# Substitutions in a minibinder against Cas2

The target is the bacterial CRISPR-associated endoribonuclease Cas2.

Target sequence: MRNAFLVAYDVADPKRLRRTYQKMLGFGDPLQYSVFHCELSPVEKQLLKETLWETLDWKEDRVMLVDLGPVGPGSRRRVEFWGQPRLPLDRREAVVV

Starting binder sequence: STIERVKRLIRRIERLAEELGIPPEQNSEYLFFYAALQAYLLSPGESEETWSLEVDYRGETREITLKELERMTLDYIEELEREIAARQ

A model of the two together, with the target as the first chain:
């Protein structure tokens, strides 16, 4: 079974960024240079993780993975972060209305 | 419509990021909003009332509804607009 994913990456080094982009073309289609739409089986998702692990700098780079799931109303979309994420969730004290 | 609102938010953050010279590959906050809003557009057949993101962060799971995402995006836009104004 394949799920759809959005894969967004924040890569500090320009050479690593170009290499990452080229690797990602093997997994999906870019929405923009650092964001890809991928349709992956569990095995393919693991391969993506291994490929990015070998390509990225663990301490400087970060990946956000959004699991869009299969088609279905009310499906949960799960967001994973790899590396050292910096998220608006920490910095935003949103006023709830 | 909701789809049109979300598309407008994406265009607004894209325009503001371009003006500020924010390379997406080096800004995790921008990428979060871009990817989250795109995730809504890529969820065919789902009503705005039931759509959400489940975010695992710092050992906690949080659910972000579309309404909450739109609010957070508008706050982000205000921050970018303030930054643009400060550069002038």
């Amino acid at each position: 079974m394949r799920n759809a994913f959005l894969v967004a990456y924040d890569v500090a080094d320009p050479k690593r960024l170009r290499r990452t982009y080229q690797k990602m073309l093997g997994f999906g289609d870019p929405l923009q240079y650092s964001v890809f739409h991928c349709e992956l089986s569990p095995v393919e998702k693991q391969l993506l993780k291994e490929t990015l692990w070998e390509t990225l700098d663990w301490k400087e780079d970060r990946v956000m993975l959004v699991d869009l799931g299969p088609v279905g109303p009310g499906s949960r979309r799960r967001v994973e972060f790899w590396g050292q994420p910096r998220l608006p969730l920490d910095r935003r004290e949103a006023v709830v209305v | 419509s909701t789809i049109e609102r979300v598309k407008r938010l994406i265009r607004r953050i894209e325009r503001l990021a371009e003006e500020l010279g924010i390379p997406p590959e080096q800004n995790s906050e921008y990428l979060f909003f871009y990817a989250a809003l795109q995730a809504y557009l890529l969820s065919p057949g789902e009503s705005e009332e039931t759509w959400s993101l489940e975010v695992d962060y710092r050992g906690e799971t949080r659910e972000i509804t579309l309404k909450e995402l739109e609010r957070m995006t508008l706050d982000y836009i205000e921050e970018l607009e303030r930054e643009i104004a400060a550069r002038q």

All structures and outcomes here come from computation, not from experimental measurement.

## Round 1: valine 55 to arginine, tyrosine 57 to isoleucine

Q: Weaker or stronger: the binder with these substitutions?

A: Weaker, by prediction, so the starting design remains the reference, the best so far. In the binder's first strand, Val55 packs against target Val79, Phe81 and Leu89, while Tyr57 hydrogen-bonds to target Asp90. The variant has no reliable pose. A charge on that greasy patch and the missing hydroxyl could both contribute.

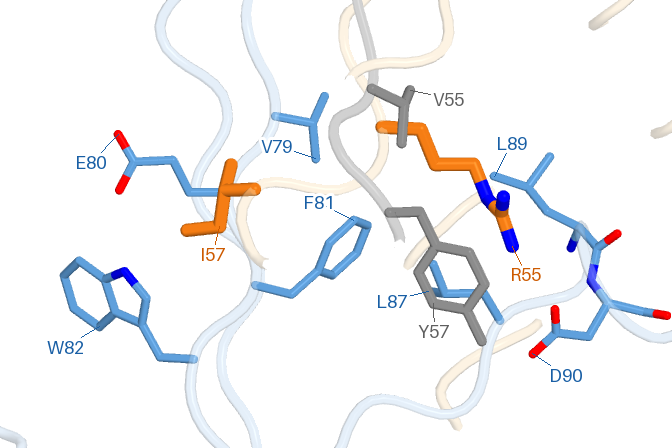
Valine 55 to arginine and tyrosine 57 to isoleucine, overlaid on the reference pose near target Val79, Phe81 and Asp90, with old side chains gray, new ones orange and target residues blue. Here and below, any dashes link polar atoms that lie close in one sampled model; the text follows the consensus of the predictions, so the two can differ.

## Round 2: threonine 50 to tryptophan, arginine 71 to tyrosine

Q: Does this pair do anything to binding at all?

A: Not really, it's predicted to be neutral, and the reference stays. Binder loop position 50 makes no lasting contact with either side chain. Tyr71, in the third helix, reaches target Val95, but this peripheral packing brings no net gain.

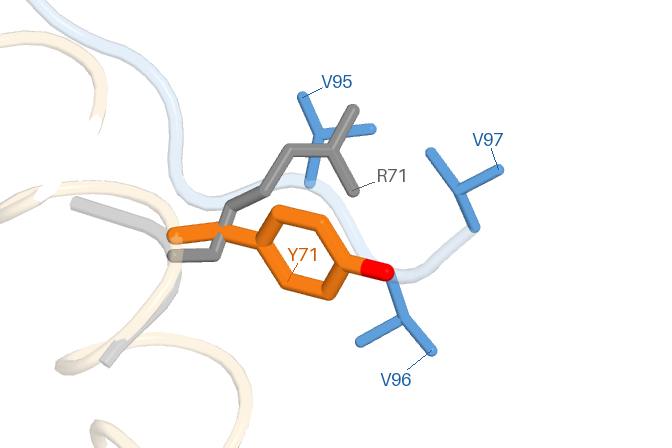
Arginine 71 to tyrosine, near target Val95 and Val96.

## Round 3: phenylalanine 32 to valine, alanine 35 to tryptophan

Q: Is the effect on affinity positive, negative, or null?

A: Strongly negative in the prediction, with no trustworthy pose. Both positions lie in the binder's second helix. Valine probably cannot replace Phe32's packing against target Met64 and Pro88, while tryptophan may overfill the space where Ala35 grazes target Leu6, Ala8 and Met64.

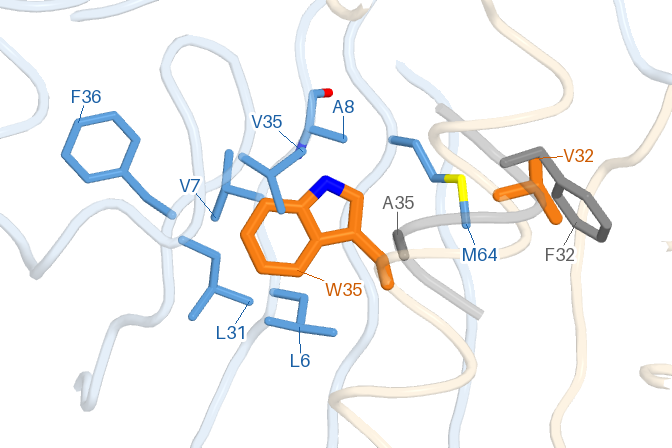
Phenylalanine 32 to valine and alanine 35 to tryptophan, overlaid on the reference pose near target Leu6, Ala8 and Met64.

## Round 4: alanine 35 to isoleucine, serine 43 to aspartate

Q: How would you evaluate the effect on affinity?

A: There is no discernible predicted effect, and neither is kept. Binder Ile35 fits against target Ala8, Val35, Met64 and Val66. The loop's Asp43 forms a salt bridge with target Arg77, but binder Glu46 loses its own, so one may simply replace the other.

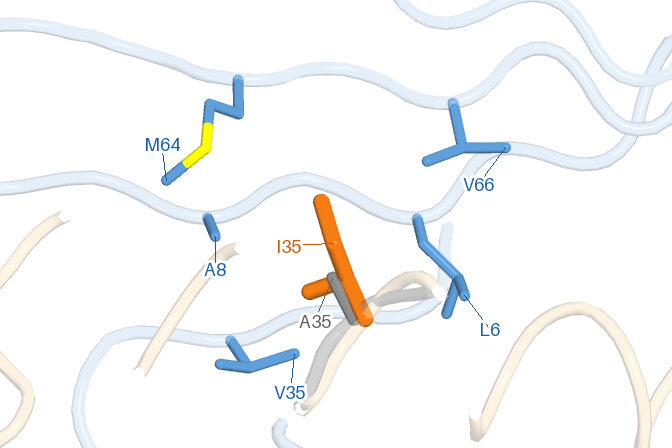
Alanine 35 to isoleucine, among target Ala8, Val35, Met64 and Val66.

## Round 5: leucine 42 to methionine, glutamate 54 to tyrosine

Q: Does this pair make the binder–target association less stable?

A: No, predicted stability is about the same, and the reference stands. Binder Met42 keeps leucine's packing on target Leu6 and Leu68, adding Leu31 and His37. Tyr54 trades salt bridges to target Arg76 and Arg78 for packing. Its backbone still pairs with target Arg77 and Val79, which may matter more than charge.

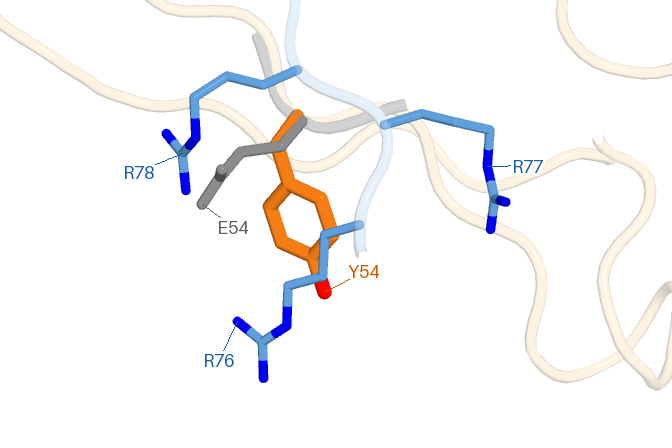
Glutamate 54 to tyrosine, beside target Arg76, Arg77 and Arg78.

## Round 6: tyrosine 57 to phenylalanine, tyrosine 76 to aspartate

Q: What's the binding verdict on these substitutions?

A: Unfavorable: weaker predicted binding. Binder Phe57 lacks the hydroxyl that bonds to target Asp90 and also leaves target Pro85. Asp76, in the third helix, gains a salt bridge with target Arg91, but binder residues 25 and 26 lose hydrogen bonds. The hydroxyl may matter, though it is not tested alone.

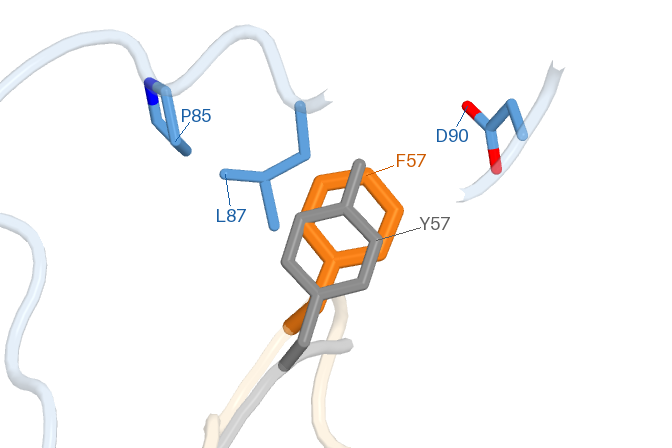
Tyrosine 57 to phenylalanine, near target Pro85, Leu87 and Asp90.

## Round 7: glutamine 26 to tyrosine, alanine 39 to tryptophan

Q: Weaker or stronger: the binder carrying this pair?

A: Much weaker, as modelled, and without a dependable pose. The binder's loop residue Gln26 hydrogen-bonds to the backbone of target Ala12, which tyrosine may not reproduce. Ala39, in the second helix, sits close to target Leu6, Val66 and Leu68, where tryptophan may not fit.

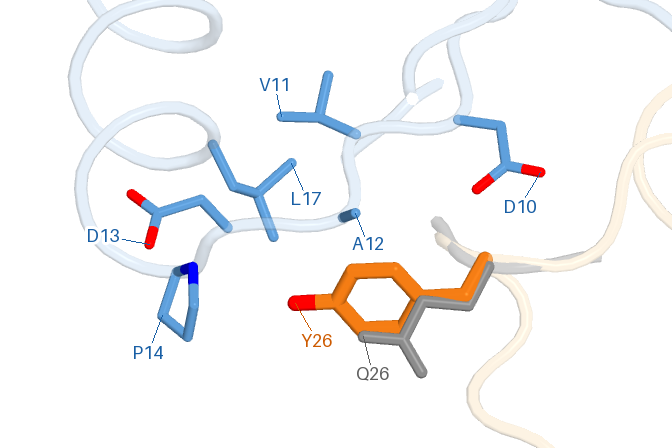
Glutamine 26 to tyrosine, near target Val11, Ala12 and Leu17.

## Round 8: glutamate 54 to arginine, valine 55 to arginine

Q: Do these substitutions do anything to binding at all?

A: Yes, they are predicted to weaken it greatly, and no convincing pose emerges. Binder Arg54 would face target Arg76 and Arg78, turning attraction into repulsion. Arg55 again puts a charge where valine meets hydrophobic side chains. Either could upset the strand pairing.

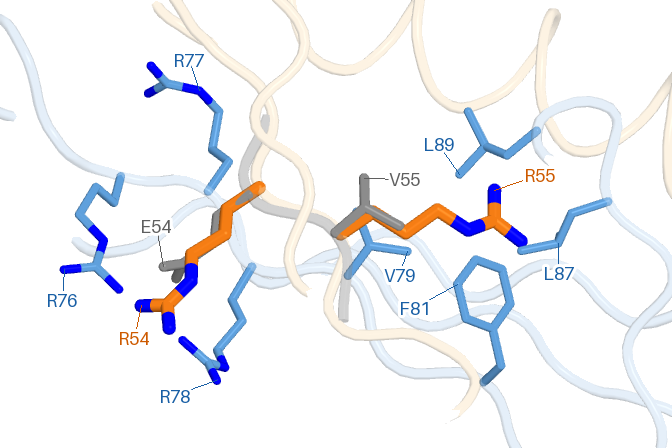
Glutamate 54 and valine 55, each to arginine, overlaid on the reference pose near target Arg76, Arg78, Val79 and Phe81.

## Round 9: threonine 50 to arginine, aspartate 75 to asparagine

Q: Is this pair's effect on affinity positive, negative, or null?

A: Null, by prediction, so neither is kept. Binder Arg50 only brushes target Arg77, and position 75 in the third helix only brushes target Arg92, before and after. Such marginal positions seem to tolerate changes of charge.

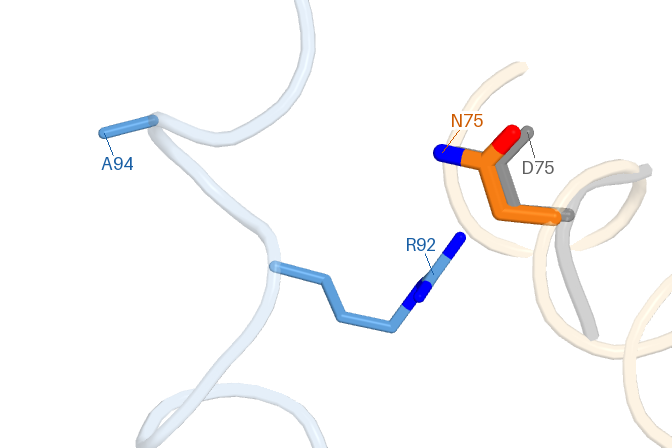
Aspartate 75 to asparagine, near target Arg92.

## Round 10: phenylalanine 32 to tryptophan, tyrosine 76 to tryptophan

Q: How would you evaluate this pair's effect on affinity?

A: No discernible effect is predicted, and the reference is unchanged. Binder Trp32 keeps the packing on target Met64 and Pro88 and adds Phe81, so a larger ring seems acceptable. Trp76 gives up tyrosine's faint touch on target Arg92.

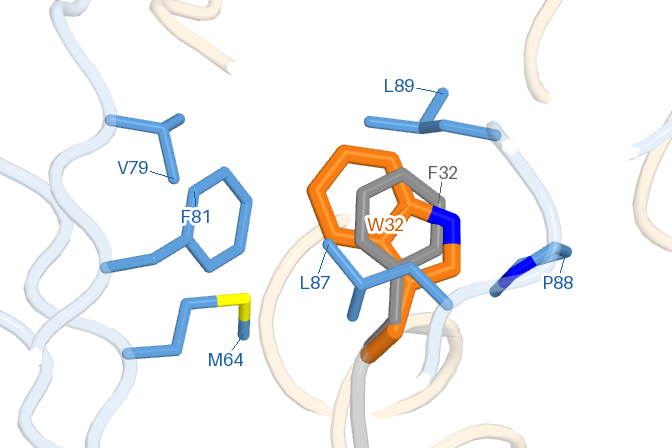
Phenylalanine 32 to tryptophan, among target Met64, Phe81 and Pro88.

## Round 11: glutamate 25 to histidine, glutamate 46 to aspartate

Q: Do these substitutions make the association less stable?

A: No, it is predicted to become more stable, and this variant becomes the reference. Binder loop residue 25 leaves target Val11 and Leu17 to pack on Tyr33 and Ser34, hydrogen-bonding to the latter through its backbone. Asp46 loses glutamate's bonds to target Gly74 and Arg77, while binder Ser43 gains one to Arg77. Either rearranged loop could account for the gain.

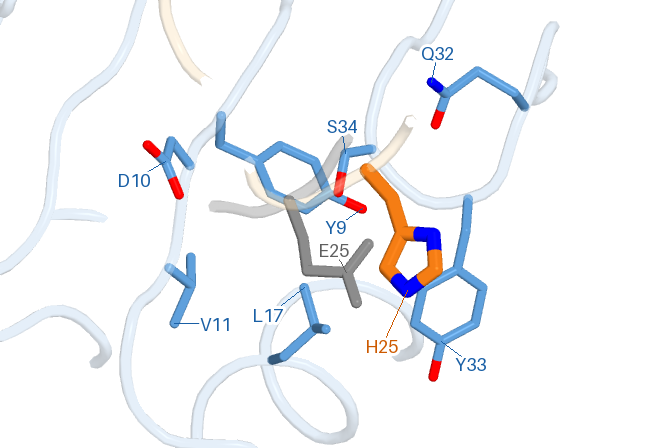
Glutamate 25 to histidine, near target Val11, Leu17, Tyr33 and Ser34.

## Round 12: serine 28 to arginine, serine 52 to tyrosine

Q: What's the binding verdict on this pair?

A: Unfavorable: predicted binding is weaker. Binder Ser28, early in the second helix, hydrogen-bonds to target Asp10 through both backbone and side chain. Arginine loses these bonds and brings its charge close to target Arg62, a likely cost. Strand position 52 only grazes target Arg77 either way.

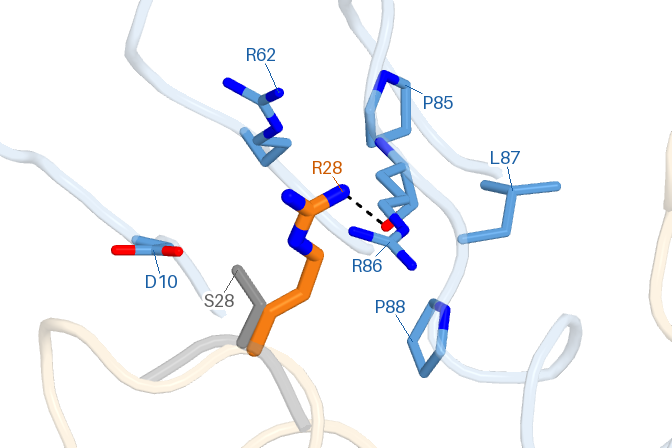
Serine 28 to arginine, near target Asp10, Arg62 and Arg86.

## Round 13: phenylalanine 32 to glutamate, serine 43 to lysine

Q: Weaker or stronger: the binder with these two changes?

A: Far weaker in the prediction, with no reliable pose. Binder Glu32 would bury a charge among target Met64, Phe81 and Pro88. Lys43 would put a positive charge beside target Arg77, to which serine hydrogen-bonds. Both are plausible causes.

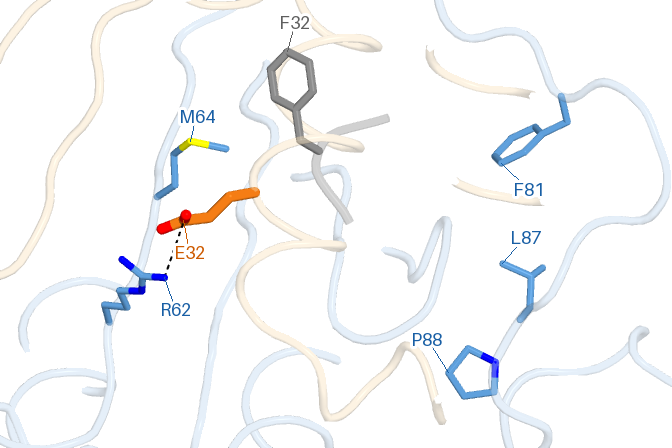
Phenylalanine 32 to glutamate, near target Met64, Phe81 and Pro88.

## Round 14: phenylalanine 32 to tryptophan, glutamate 54 to proline

Q: Does this combination do anything to binding at all?

A: Yes, it weakens predicted binding. Binder Trp32 keeps phenylalanine's partners and was tolerated in round 10, so suspicion falls on Pro54. Proline has no backbone NH, and the backbone bond to target Arg77 disappears, along with the salt bridge to Arg78.

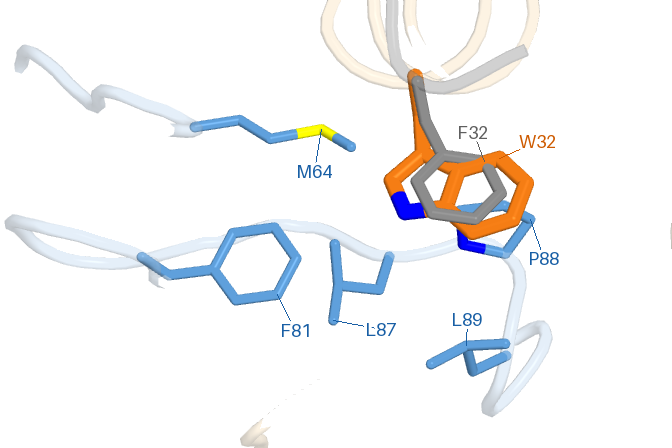
Phenylalanine 32 to tryptophan, beside target Met64, Phe81 and Pro88.

## Round 15: alanine 35 to glutamate, alanine 39 to leucine

Q: Is the effect on affinity positive, negative, or null?

A: Sharply negative, as computed, and the pose is uncertain. Binder Glu35 would bring charge to the hydrophobic site by target Met64 that accepted isoleucine. Leu39 may crowd target Leu6, Val66 and Leu68. Both variants enlarging position 39 fare badly, though each has a second substitution.

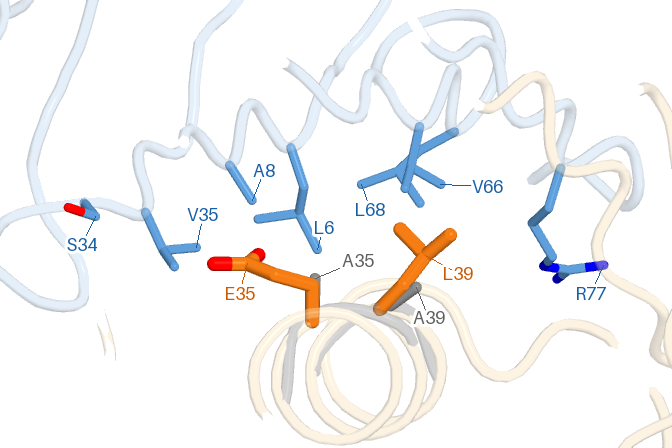
Alanine 35 to glutamate and alanine 39 to leucine, overlaid on the reference pose near target Leu6, Ala8, Val66 and Leu68.

## Round 16: alanine 17 to leucine, histidine 25 to lysine

Q: How would you evaluate the effect of these on affinity?

A: Predicted affinity increases greatly, making this the new reference. Binder Lys25 keeps the contact with target Tyr33 and the backbone bond to Ser34, and its long chain reaches target Leu17. Binder Tyr34 gains a hydrogen bond to the backbone of target Leu31. The binder's own Leu17, in the first helix, makes no lasting target contact but might steady the fold. Their contributions cannot be separated.

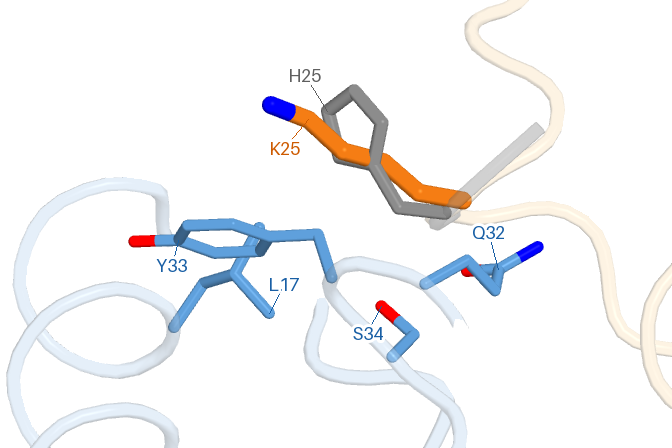
Histidine 25 to lysine, near target Leu17, Tyr33 and Ser34.

## Round 17: tyrosine 30 to phenylalanine, arginine 62 to tyrosine

Q: Does this pair make the association less stable?

A: Yes, much less stable by prediction. Binder Phe30 packs on target Tyr33, where tyrosine grazed Gln32. Position 62, in the second strand, stays marginal, shifting from target Leu89 to Arg92. Contacts just gained by binder Tyr34, Gln38 and Ser43 vanish, but the local changes hardly explain so large a drop.

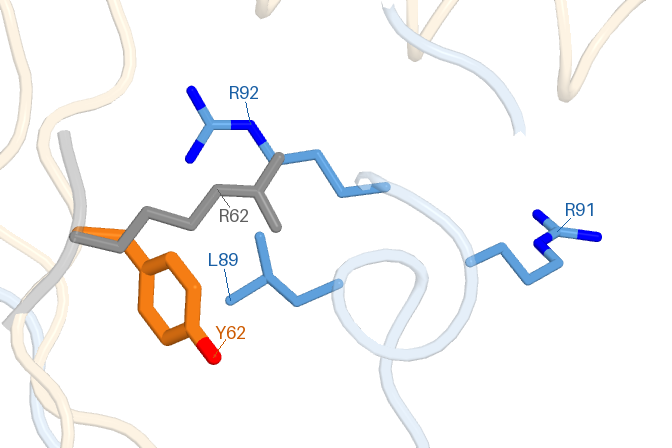
Arginine 62 to tyrosine, near target Leu89 and Arg92.

## Round 18: leucine 42 to glutamine, aspartate 56 to leucine

Q: What's the binding verdict on these two?

A: Unfavorable: much weaker predicted binding, with no credible pose. Binder Gln42 would set a polar amide against target Leu6 and Leu68, where leucine and methionine both fit. Leu56 cannot form aspartate's salt bridge with target Arg78. Either could be responsible.

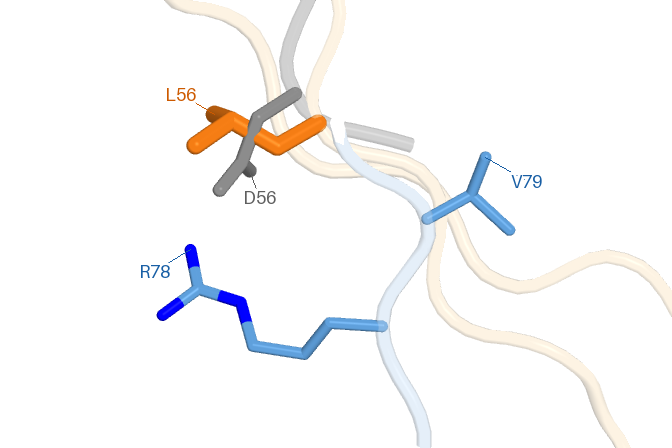
Aspartate 56 to leucine, beside target Arg78 and Val79.

## Round 19: leucine 31 to lysine, isoleucine 64 to valine

Q: Weaker or stronger: the binder with this pair?

A: Much weaker, as modelled. Where binder Leu31 packs on target Asp10 and Ser34, lysine adds a salt bridge and hydrogen bonds. However, binder Lys25 loses its hold on target Leu17 and Ser34, and the shorter Val64, in the second strand, leaves target Leu89. The new polar bonds may not repay these losses and the cost of shedding water.

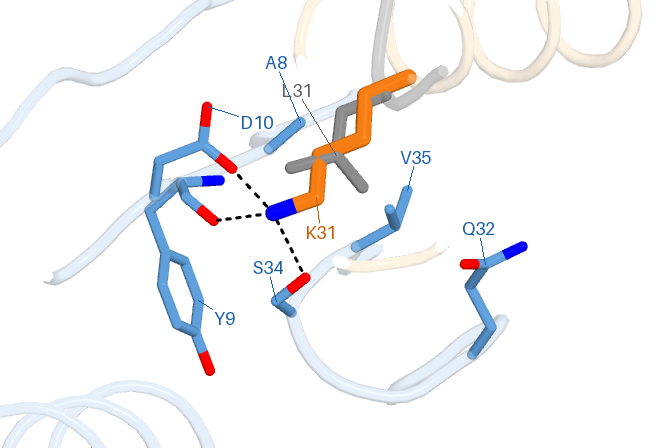
Leucine 31 to lysine, near target Tyr9, Asp10 and Ser34.

## What the target wants from a binder

The best design comes from round 16 and is predicted to bind far better than the start. It carries alanine 17 to leucine, glutamate 25 to lysine and glutamate 46 to aspartate.

Final sequence: STIERVKRLIRRIERLLEELGIPPKQNSEYLFFYAALQAYLLSPGDSEETWSLEVDYRGETREITLKELERMTLDYIEELEREIAARQ

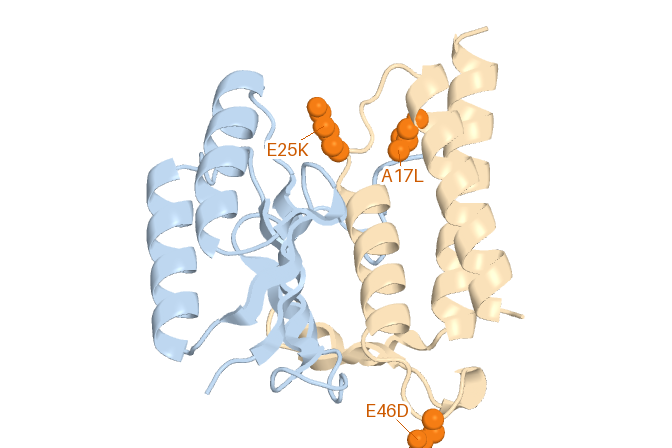
The final complex, with the target pale blue, the binder pale orange and side chains that differ from the start as orange spheres.

Because substitutions come in pairs, preferences at single positions are inferences. Along the binder's second helix, the predictions favor a hydrophobic face: leucine at 31, a large aromatic at 32, alanine or isoleucine at 35, alanine at 39, and leucine or methionine at 42. This face covers target Leu6, Met64, Leu68 and Pro88.

In the binder's first strand, they favor intact backbone pairing with target Arg77 and Val79, glutamate or tyrosine at 54, valine at 55, aspartate at 56 facing target Arg78, and tyrosine at 57 bonding to target Asp90. Around these, they favor binder Lys25 against target Leu17 and Tyr33, Gln26 bonding to the target backbone, Ser28 at target Asp10, and serine or aspartate at 43 beside target Arg77.

They disfavor charges on hydrophobic patches, positive side chains facing the target's arginines, bulk at binder position 39 and proline in the paired strand. Extra contacts alone do not promise better predicted binding.